Designing a minibinder against a secreted Actinomycetes protein

The binder covers a largely helical surface of its target, a secreted protein from Actinomycetes, where tryptophans and leucines lie among charged arginines and glutamates.

Target sequence: MSVWGNLATQLPALLGVLVGTAGTMLVTSLNERTRWRRSQTVRWDERRLDAYVELTKAVKEIHAVATQMLGEHRPEARRPALDRAEGLARLAEADVRHTLAWEAVLLLGDEATVEAAAEWRHAVRDIESAARGLPRPPSDVPGMIHRADVGRDRFYHAARRSLGVRGGSVAQVRQLLPGSGGAEPVTIARRRPAGRRAADSGQP

Starting binder, 73 residues: ESPPAQIVKERLANPFVPEIYKEPLKEVLEVLETSPEDEIASELRKLKEKYAGLVGMAVFIELLIEQVEAEQQ

Here is the predicted structure of the unmutated complex.
Amino acid sequence: MSVWGNLATQLPALLGVLVGTAGTMLVTSLNERTRWRRSQTVRWDERRLDAYVELTKAVKEIHAVATQMLGEHRPEARRPALDRAEGLARLAEADVRHTLAWEAVLLLGDEATVEAAAEWRHAVRDIESAARGLPRPPSDVPGMIHRADVGRDRFYHAARRSLGVRGGSVAQVRQLLPGSGGAEPVTIARRRPAGRRAADSGQP
Amino acid sequence: ESPPAQIVKERLANPFVPEIYKEPLKEVLEVLETSPEDEIASELRKLKEKYAGLVGMAVFIELLIEQVEAEQQ
């Protein structure tokens, strides 16, 4: 009869073990779910980054090759002349890579990044058309290059926001300026190559 | 509403997404919203094969499959 008494006295301990085990499994499951969701966000961001990088490579090559081809027709060209047949071959290869990367950006990128990419791509296509000698409205080469540079910078800013770097940068601002809040973020803007001097001289 | 379905809806609302992707995206959304949870990944694989000629669409569907399968484990 002590066997039945032992079962009755062990019931509270057995319930405690079951509750503790269930609680531990619940906490472990919630922690794994949170880490898992962060892992999925990182995987989407990695695929987005890959698409943005591949698009950037292709658009920059088209821009560089087309600009160099156009430089042959300028009396002040500082770059070596690019053989036209070589230029056209490089444009054709970069066009293929651009098409593949563009499709990925269309579907992986957010609306703002896709819009910025479309604008940059269009501006560079104008330069390419000029380099290929295609019929088009008259335009100036410096103006086309300026629009492509603006489009590139807008795409970089949109892509960085798309990858969530701005969110981490907000946390950094709070950490560096714990008082009434930051006047200047410690964001990608401080670490932008184009903005290095402005970031250094951004004193209040 | 599931995070994969929300992603697809954002793409459908994007004015820069060409019309050729609208029907594939609608088919993907229908799978995500109406299929049993244990069949979503297999139905998405069928759509990935159907749209293999749209390389960007195939990559997009693969990412959705990975997310769905990861959520089920």

All structures and binding outcomes here are computed predictions, not experimental measurements. Each mutant is made from, and compared with, the parent sequence, meaning the best design so far. Substitutions are always in the binder.

1. Problem: Binder Arg11, in helix 1, hydrogen-bonds to the backbone of target Leu107 and Leu108, near target Arg48. What does Arg11→Lys do? Solution: Predicted binding is stronger, and the substitution is kept. Lysine bonds to the target backbone at Leu106, Leu107 and Gly109, and probably eases repulsion from Arg48.

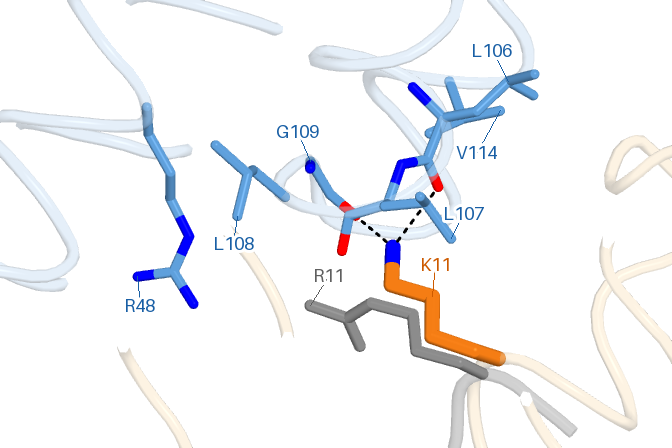
Arg11→Lys, old side chain gray and new orange, with target residues including Arg48 and Leu107 in blue. Only one of the repeated predictions is pictured each time, with dashes for its possible hydrogen bonds; the text follows the consensus of the predictions, so the two can differ.

2. Problem: In helix 4, binder Leu64 touches target Trp44, and binder Ala70 touches target Trp36. How do Leu64→Ser and Ala70→Pro fare? Solution: The predicted loss is large, and the parent sequence stays. The mutant cannot be placed reliably. Serine may sacrifice hydrophobic contact, and proline may disrupt the helix.

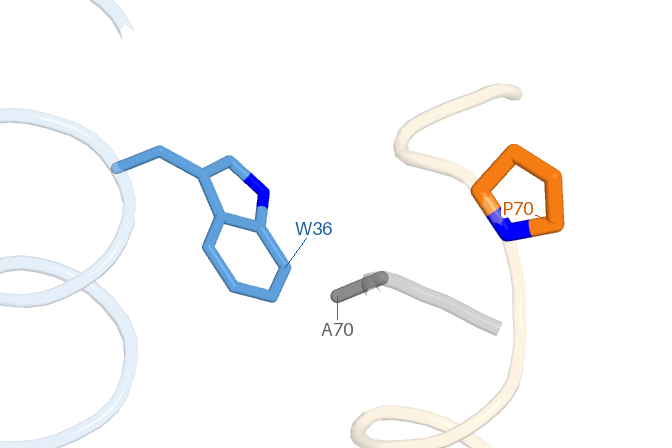
Ala70→Pro overlaid on the parent's pose, beside target Trp36.

3. Problem: Binder Phe60, in helix 4, rests against target Trp44, Leu107 and Leu108. What follows from Phe60→Leu? Solution: It is predicted to be tolerated, without clear gain, so phenylalanine stays. Leucine still reaches target Trp44 and Leu108, which may suffice, and binder Glu62 gains a salt bridge to target Arg47.

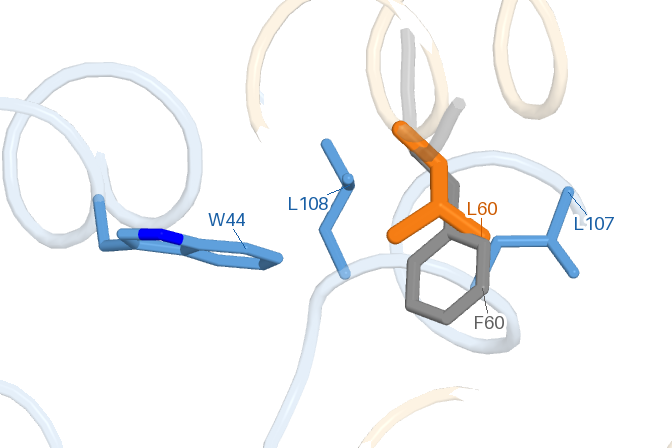
Phe60→Leu with target Trp44, Leu107 and Leu108.

4. Problem: In helix 1, binder Ile7 meets target Trp44, while binder Lys11 bonds to the target backbone. What about Ile7→Val with Lys11→Trp? Solution: Predicted binding is far weaker, and both are discarded. No dependable bound arrangement emerges. Bulky tryptophan probably cannot reproduce lysine's hydrogen bonds, though the shorter valine may also matter.

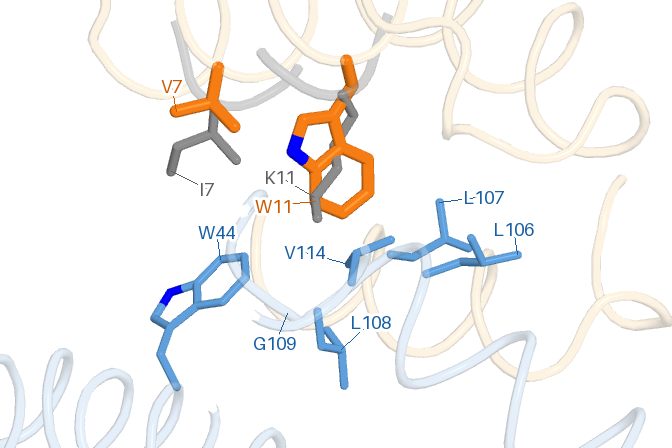
Ile7→Val and Lys11→Trp overlaid on the parent's pose, near target Trp44 and Leu107.

5. Problem: Binder Val17, in a loop, only grazes target Leu106. What is the effect of Val17→Met? Solution: The mutant is predicted to bind more tightly and becomes the parent sequence. Methionine lies against target Leu106 and Leu107, suggesting that its length helps cover this hydrophobic patch. Target Glu103 gains hydrogen bonds to the backbone of binder Val55 and Gly56, but loses one to binder Tyr21.

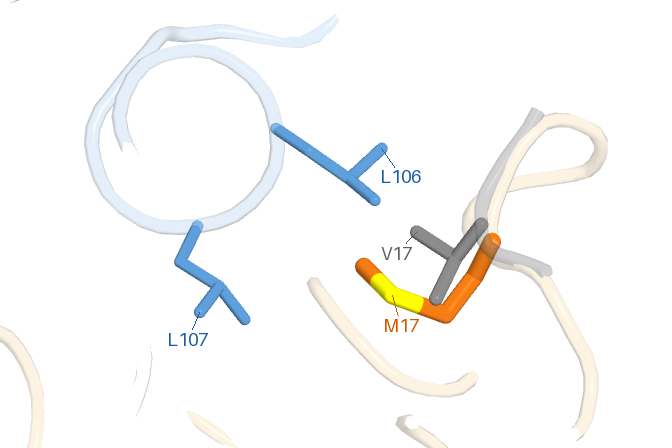
Val17→Met with target Leu106 and Leu107.

6. Problem: Binder Leu25, in helix 2, contacts target Leu107; the backbone of binder Val55, in helix 4, bonds to target Glu103. What do Leu25→Pro and Val55→His do? Solution: The predicted effect is strongly negative, so neither is kept. The binder's placement becomes uncertain. Proline plausibly breaks helix 2, but histidine's share is unknown.

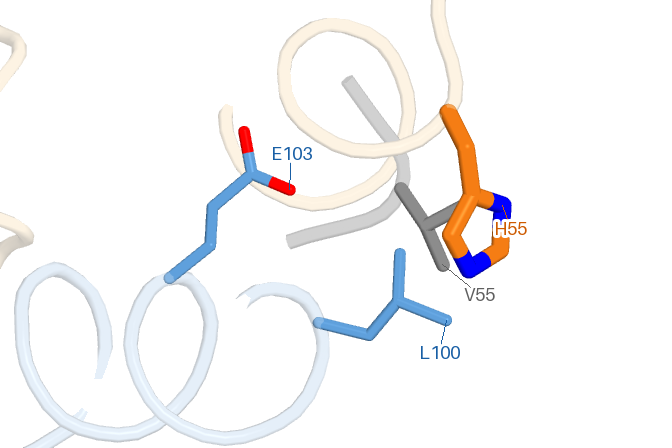
Val55→His overlaid on the parent's pose, near target Leu100 and Glu103.

7. Problem: Binder Lys11 still bonds to the backbone of target Leu106, Leu107 and Gly109. How does the reversal Lys11→Arg fare? Solution: This mutant is predicted to bind more weakly, and lysine stays. Arginine retains only the bond to target Leu107 and approaches the like charge of target Arg48, both likely costs.

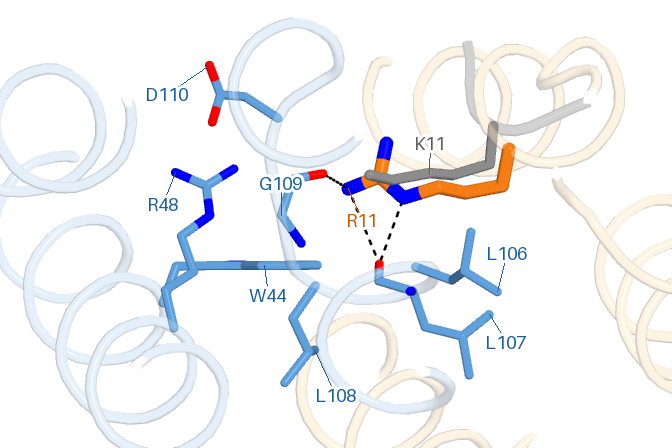
Lys11→Arg with target Arg48 and Leu106 through Asp110.

8. Problem: Binder Asn14, in the loop, brushes target Val114; binder Leu63, in helix 4, nestles against target Arg43, Trp44 and Arg47. What comes of Asn14→Leu with Leu63→Trp? Solution: A large predicted loss rules the pair out. The modelled complex is unreliable, so contacts cannot explain it, though tryptophan may be too bulky here.

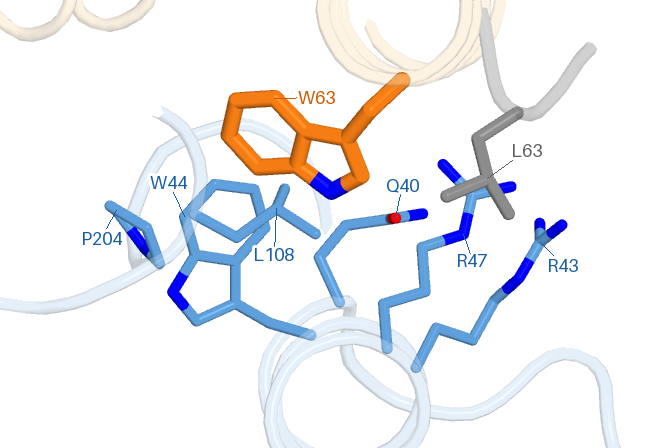
Leu63→Trp with target Arg43, Trp44 and Arg47.

9. Problem: Binder Ile20, in helix 2, has no consistent target contact; the backbone of binder Gly56, in helix 4, bonds to target Glu103. What do Ile20→His and Gly56→Ala bring? Solution: They bring a predicted gain, and both carry forward. Alanine meets target Ala104, histidine skims target Glu103, and binder Tyr21 regains its bond to that glutamate. Alanine may fill a small gap and steady its helix, but neither substitution is tested alone.

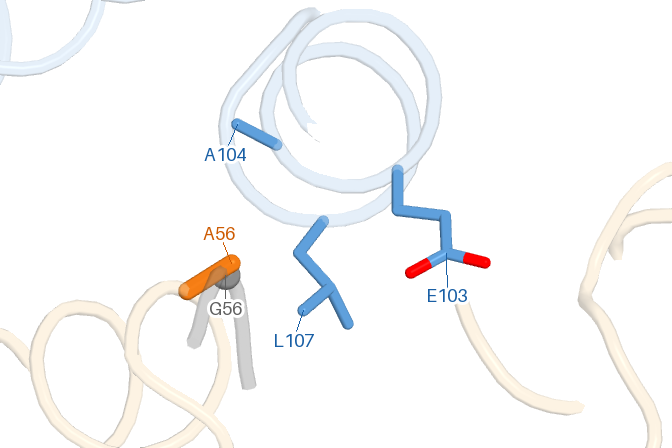
Gly56→Ala with target Glu103, Ala104 and Leu107.

10. Problem: Binder Phe60 and Leu63 both press on target Trp44 and its neighbors. What happens with Phe60→Ile and Leu63→Met? Solution: The pair is predicted to be severely damaging and is dropped. Methionine keeps leucine's partners, whereas isoleucine loses target Trp44 and Leu108, and binder Met57 loses target Leu107. Thinner hydrophobic coverage is a likely cause.

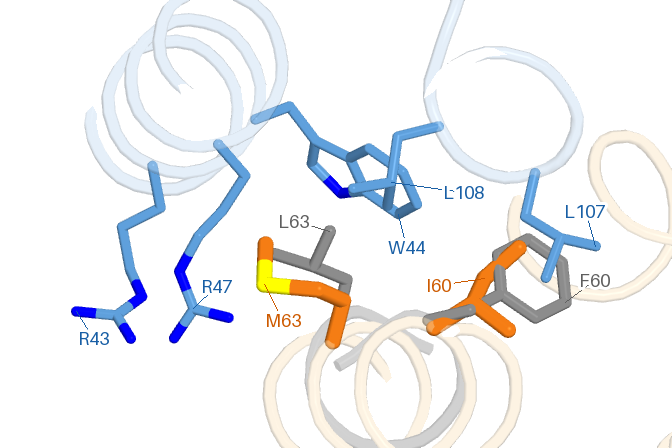
Phe60→Ile and Leu63→Met with target Trp44, Arg47, Leu107 and Leu108.

11. Problem: Binder Pro18, in the loop, touches target Leu106, while binder Leu63 meets target Arg43, Trp44 and Arg47. How do Pro18→Trp and Leu63→Ile fare? Solution: Predicted binding is much weaker, and the parent sequence stands. Tryptophan spreads over target Thr99, Trp102, Glu103 and Leu106, but isoleucine loses target Arg43, and binder Ala56 leaves target Ala104. The added contacts perhaps fail to offset a poorer fit of helix 4.

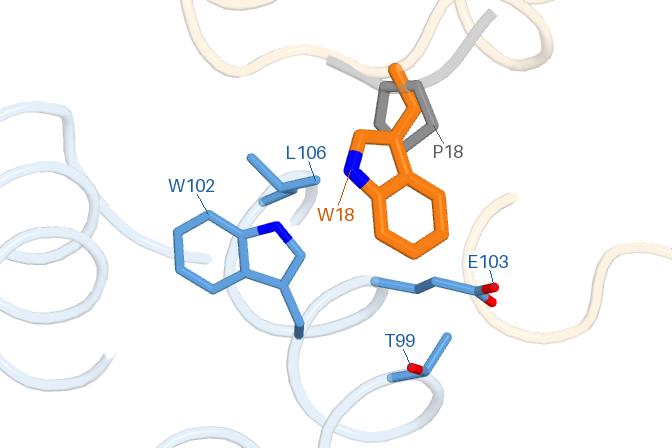
Pro18→Trp with target Thr99, Trp102, Glu103 and Leu106.

12. Problem: Binder Gln67, in helix 4, lightly contacts target Trp36, Gln40 and Trp44. What does Gln67→Ile do? Solution: The predicted effect is sharply negative, so glutamine remains. Isoleucine settles on target Trp44, but binder Ala70 loses target Gln40 and its backbone bond to target Trp36. The branched side chain may displace the helix end.

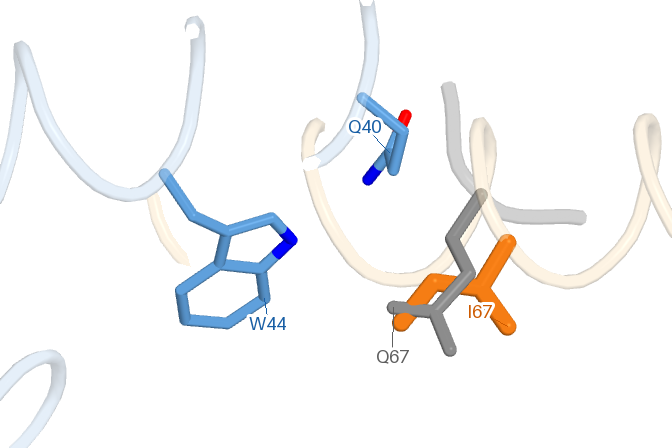
Gln67→Ile with target Gln40 and Trp44.

13. Problem: Binder Lys11 bonds to the target backbone; binder Tyr21, in helix 2, hydrogen-bonds to target Glu103 and touches target Leu107. What results from Lys11→Arg with Tyr21→Leu? Solution: The combination is predicted to be advantageous, and both are kept. Leucine lies against target Glu103 and Leu107 without the hydrogen bond, while arginine again nears target Arg48. Since arginine alone gives a predicted loss in mutant 7, leucine plausibly supplies the benefit, although the parent sequence has changed.

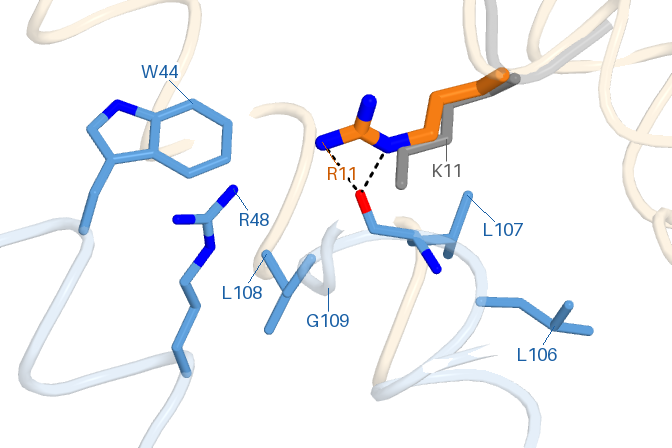
Lys11→Arg with target Trp44, Arg48 and Leu107.

14. Problem: Binder Leu63 still contacts target Arg43, Trp44 and Arg47. What about Leu63→Tyr alone? Solution: Predicted binding is weaker, and leucine stays. Tyrosine keeps only target Trp44, and the binder shifts, its Ile7 and Phe60 losing that tryptophan. The larger ring probably fits poorly.

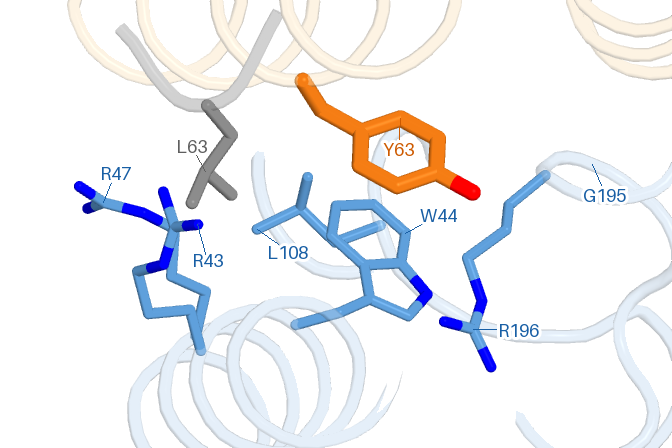
Leu63→Tyr with target Arg43, Trp44 and Arg47.

15. Problem: In the loop, binder Phe16 covers target Trp102, Val114 and Ala118, while binder Pro18 scarcely reaches target Leu106. What do Phe16→His and Pro18→Leu do? Solution: The predicted effect is positive, and both are adopted. Histidine keeps phenylalanine's partners and hydrogen-bonds to target Glu115; leucine rests on target Trp102 and Leu106. Either addition could be responsible.

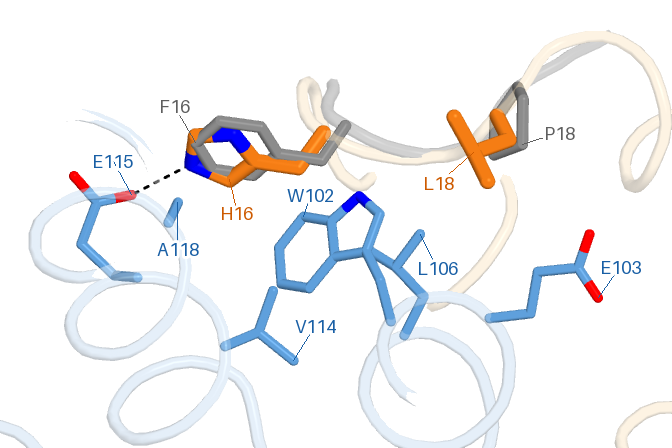
Phe16→His and Pro18→Leu with target Trp102, Leu106, Val114 and Glu115.

16. Problem: Binder Ala70, late in helix 4, touches target Trp36. How does Ala70→Phe fare? Solution: Predicted binding is essentially unchanged, so alanine stays. Phenylalanine meets target Arg33 and Trp36, and binder Glu62 pairs with target Arg43, but binder Phe60 loses target Leu108. These changes may cancel.

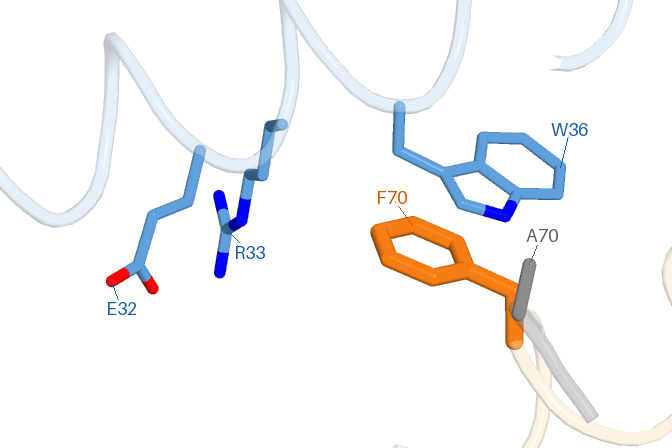
Ala70→Phe with target Glu32, Arg33 and Trp36.

The best design is mutant 15, predicted to bind far more tightly than the start, with a confidently modelled interface. It carries Phe16→His, Val17→Met, Pro18→Leu, Ile20→His, Tyr21→Leu and Gly56→Ala, with position 11 back at arginine.

Final sequence: ESPPAQIVKERLANPHMLEHLKEPLKEVLEVLETSPEDEIASELRKLKEKYAGLVAMAVFIELLIEQVEAEQQ

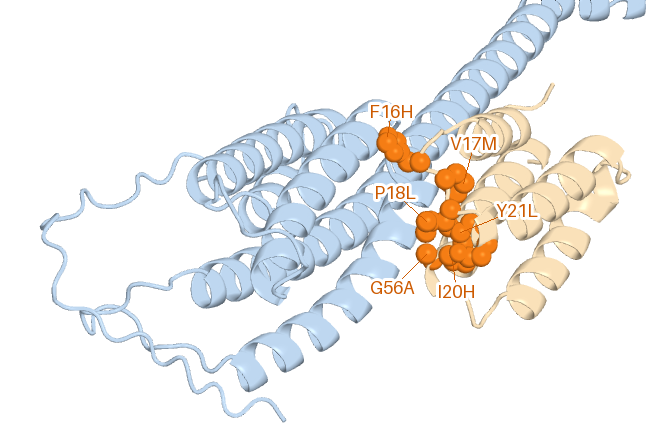
The final complex, target pale blue and binder pale orange, with side chains that differ from the start as orange spheres.

The predictions favor hydrophobic coverage of target Trp44, Leu107 and Leu108, supplied by binder Ile7, Leu21, Leu25, Met57, Val59, Phe60 and Leu63. Binder position 60 accepts phenylalanine or leucine. Position 63 appears to prefer leucine, although only tyrosine is tested alone. At position 11, which bonds to the target backbone, lysine is favored over arginine when compared singly.

Around target Trp102 and Leu106, the predictions favor methionine and leucine at binder positions 17 and 18. Favored combinations also place binder histidines 16 and 20 beside target Glu115 and Glu103, and a small alanine at 56 against target Ala104. The predictions disfavor isoleucine at binder position 67 and large rings at 63 and, on the weaker evidence of paired substitutions, helical prolines, tryptophan at 11 and isoleucine at 60.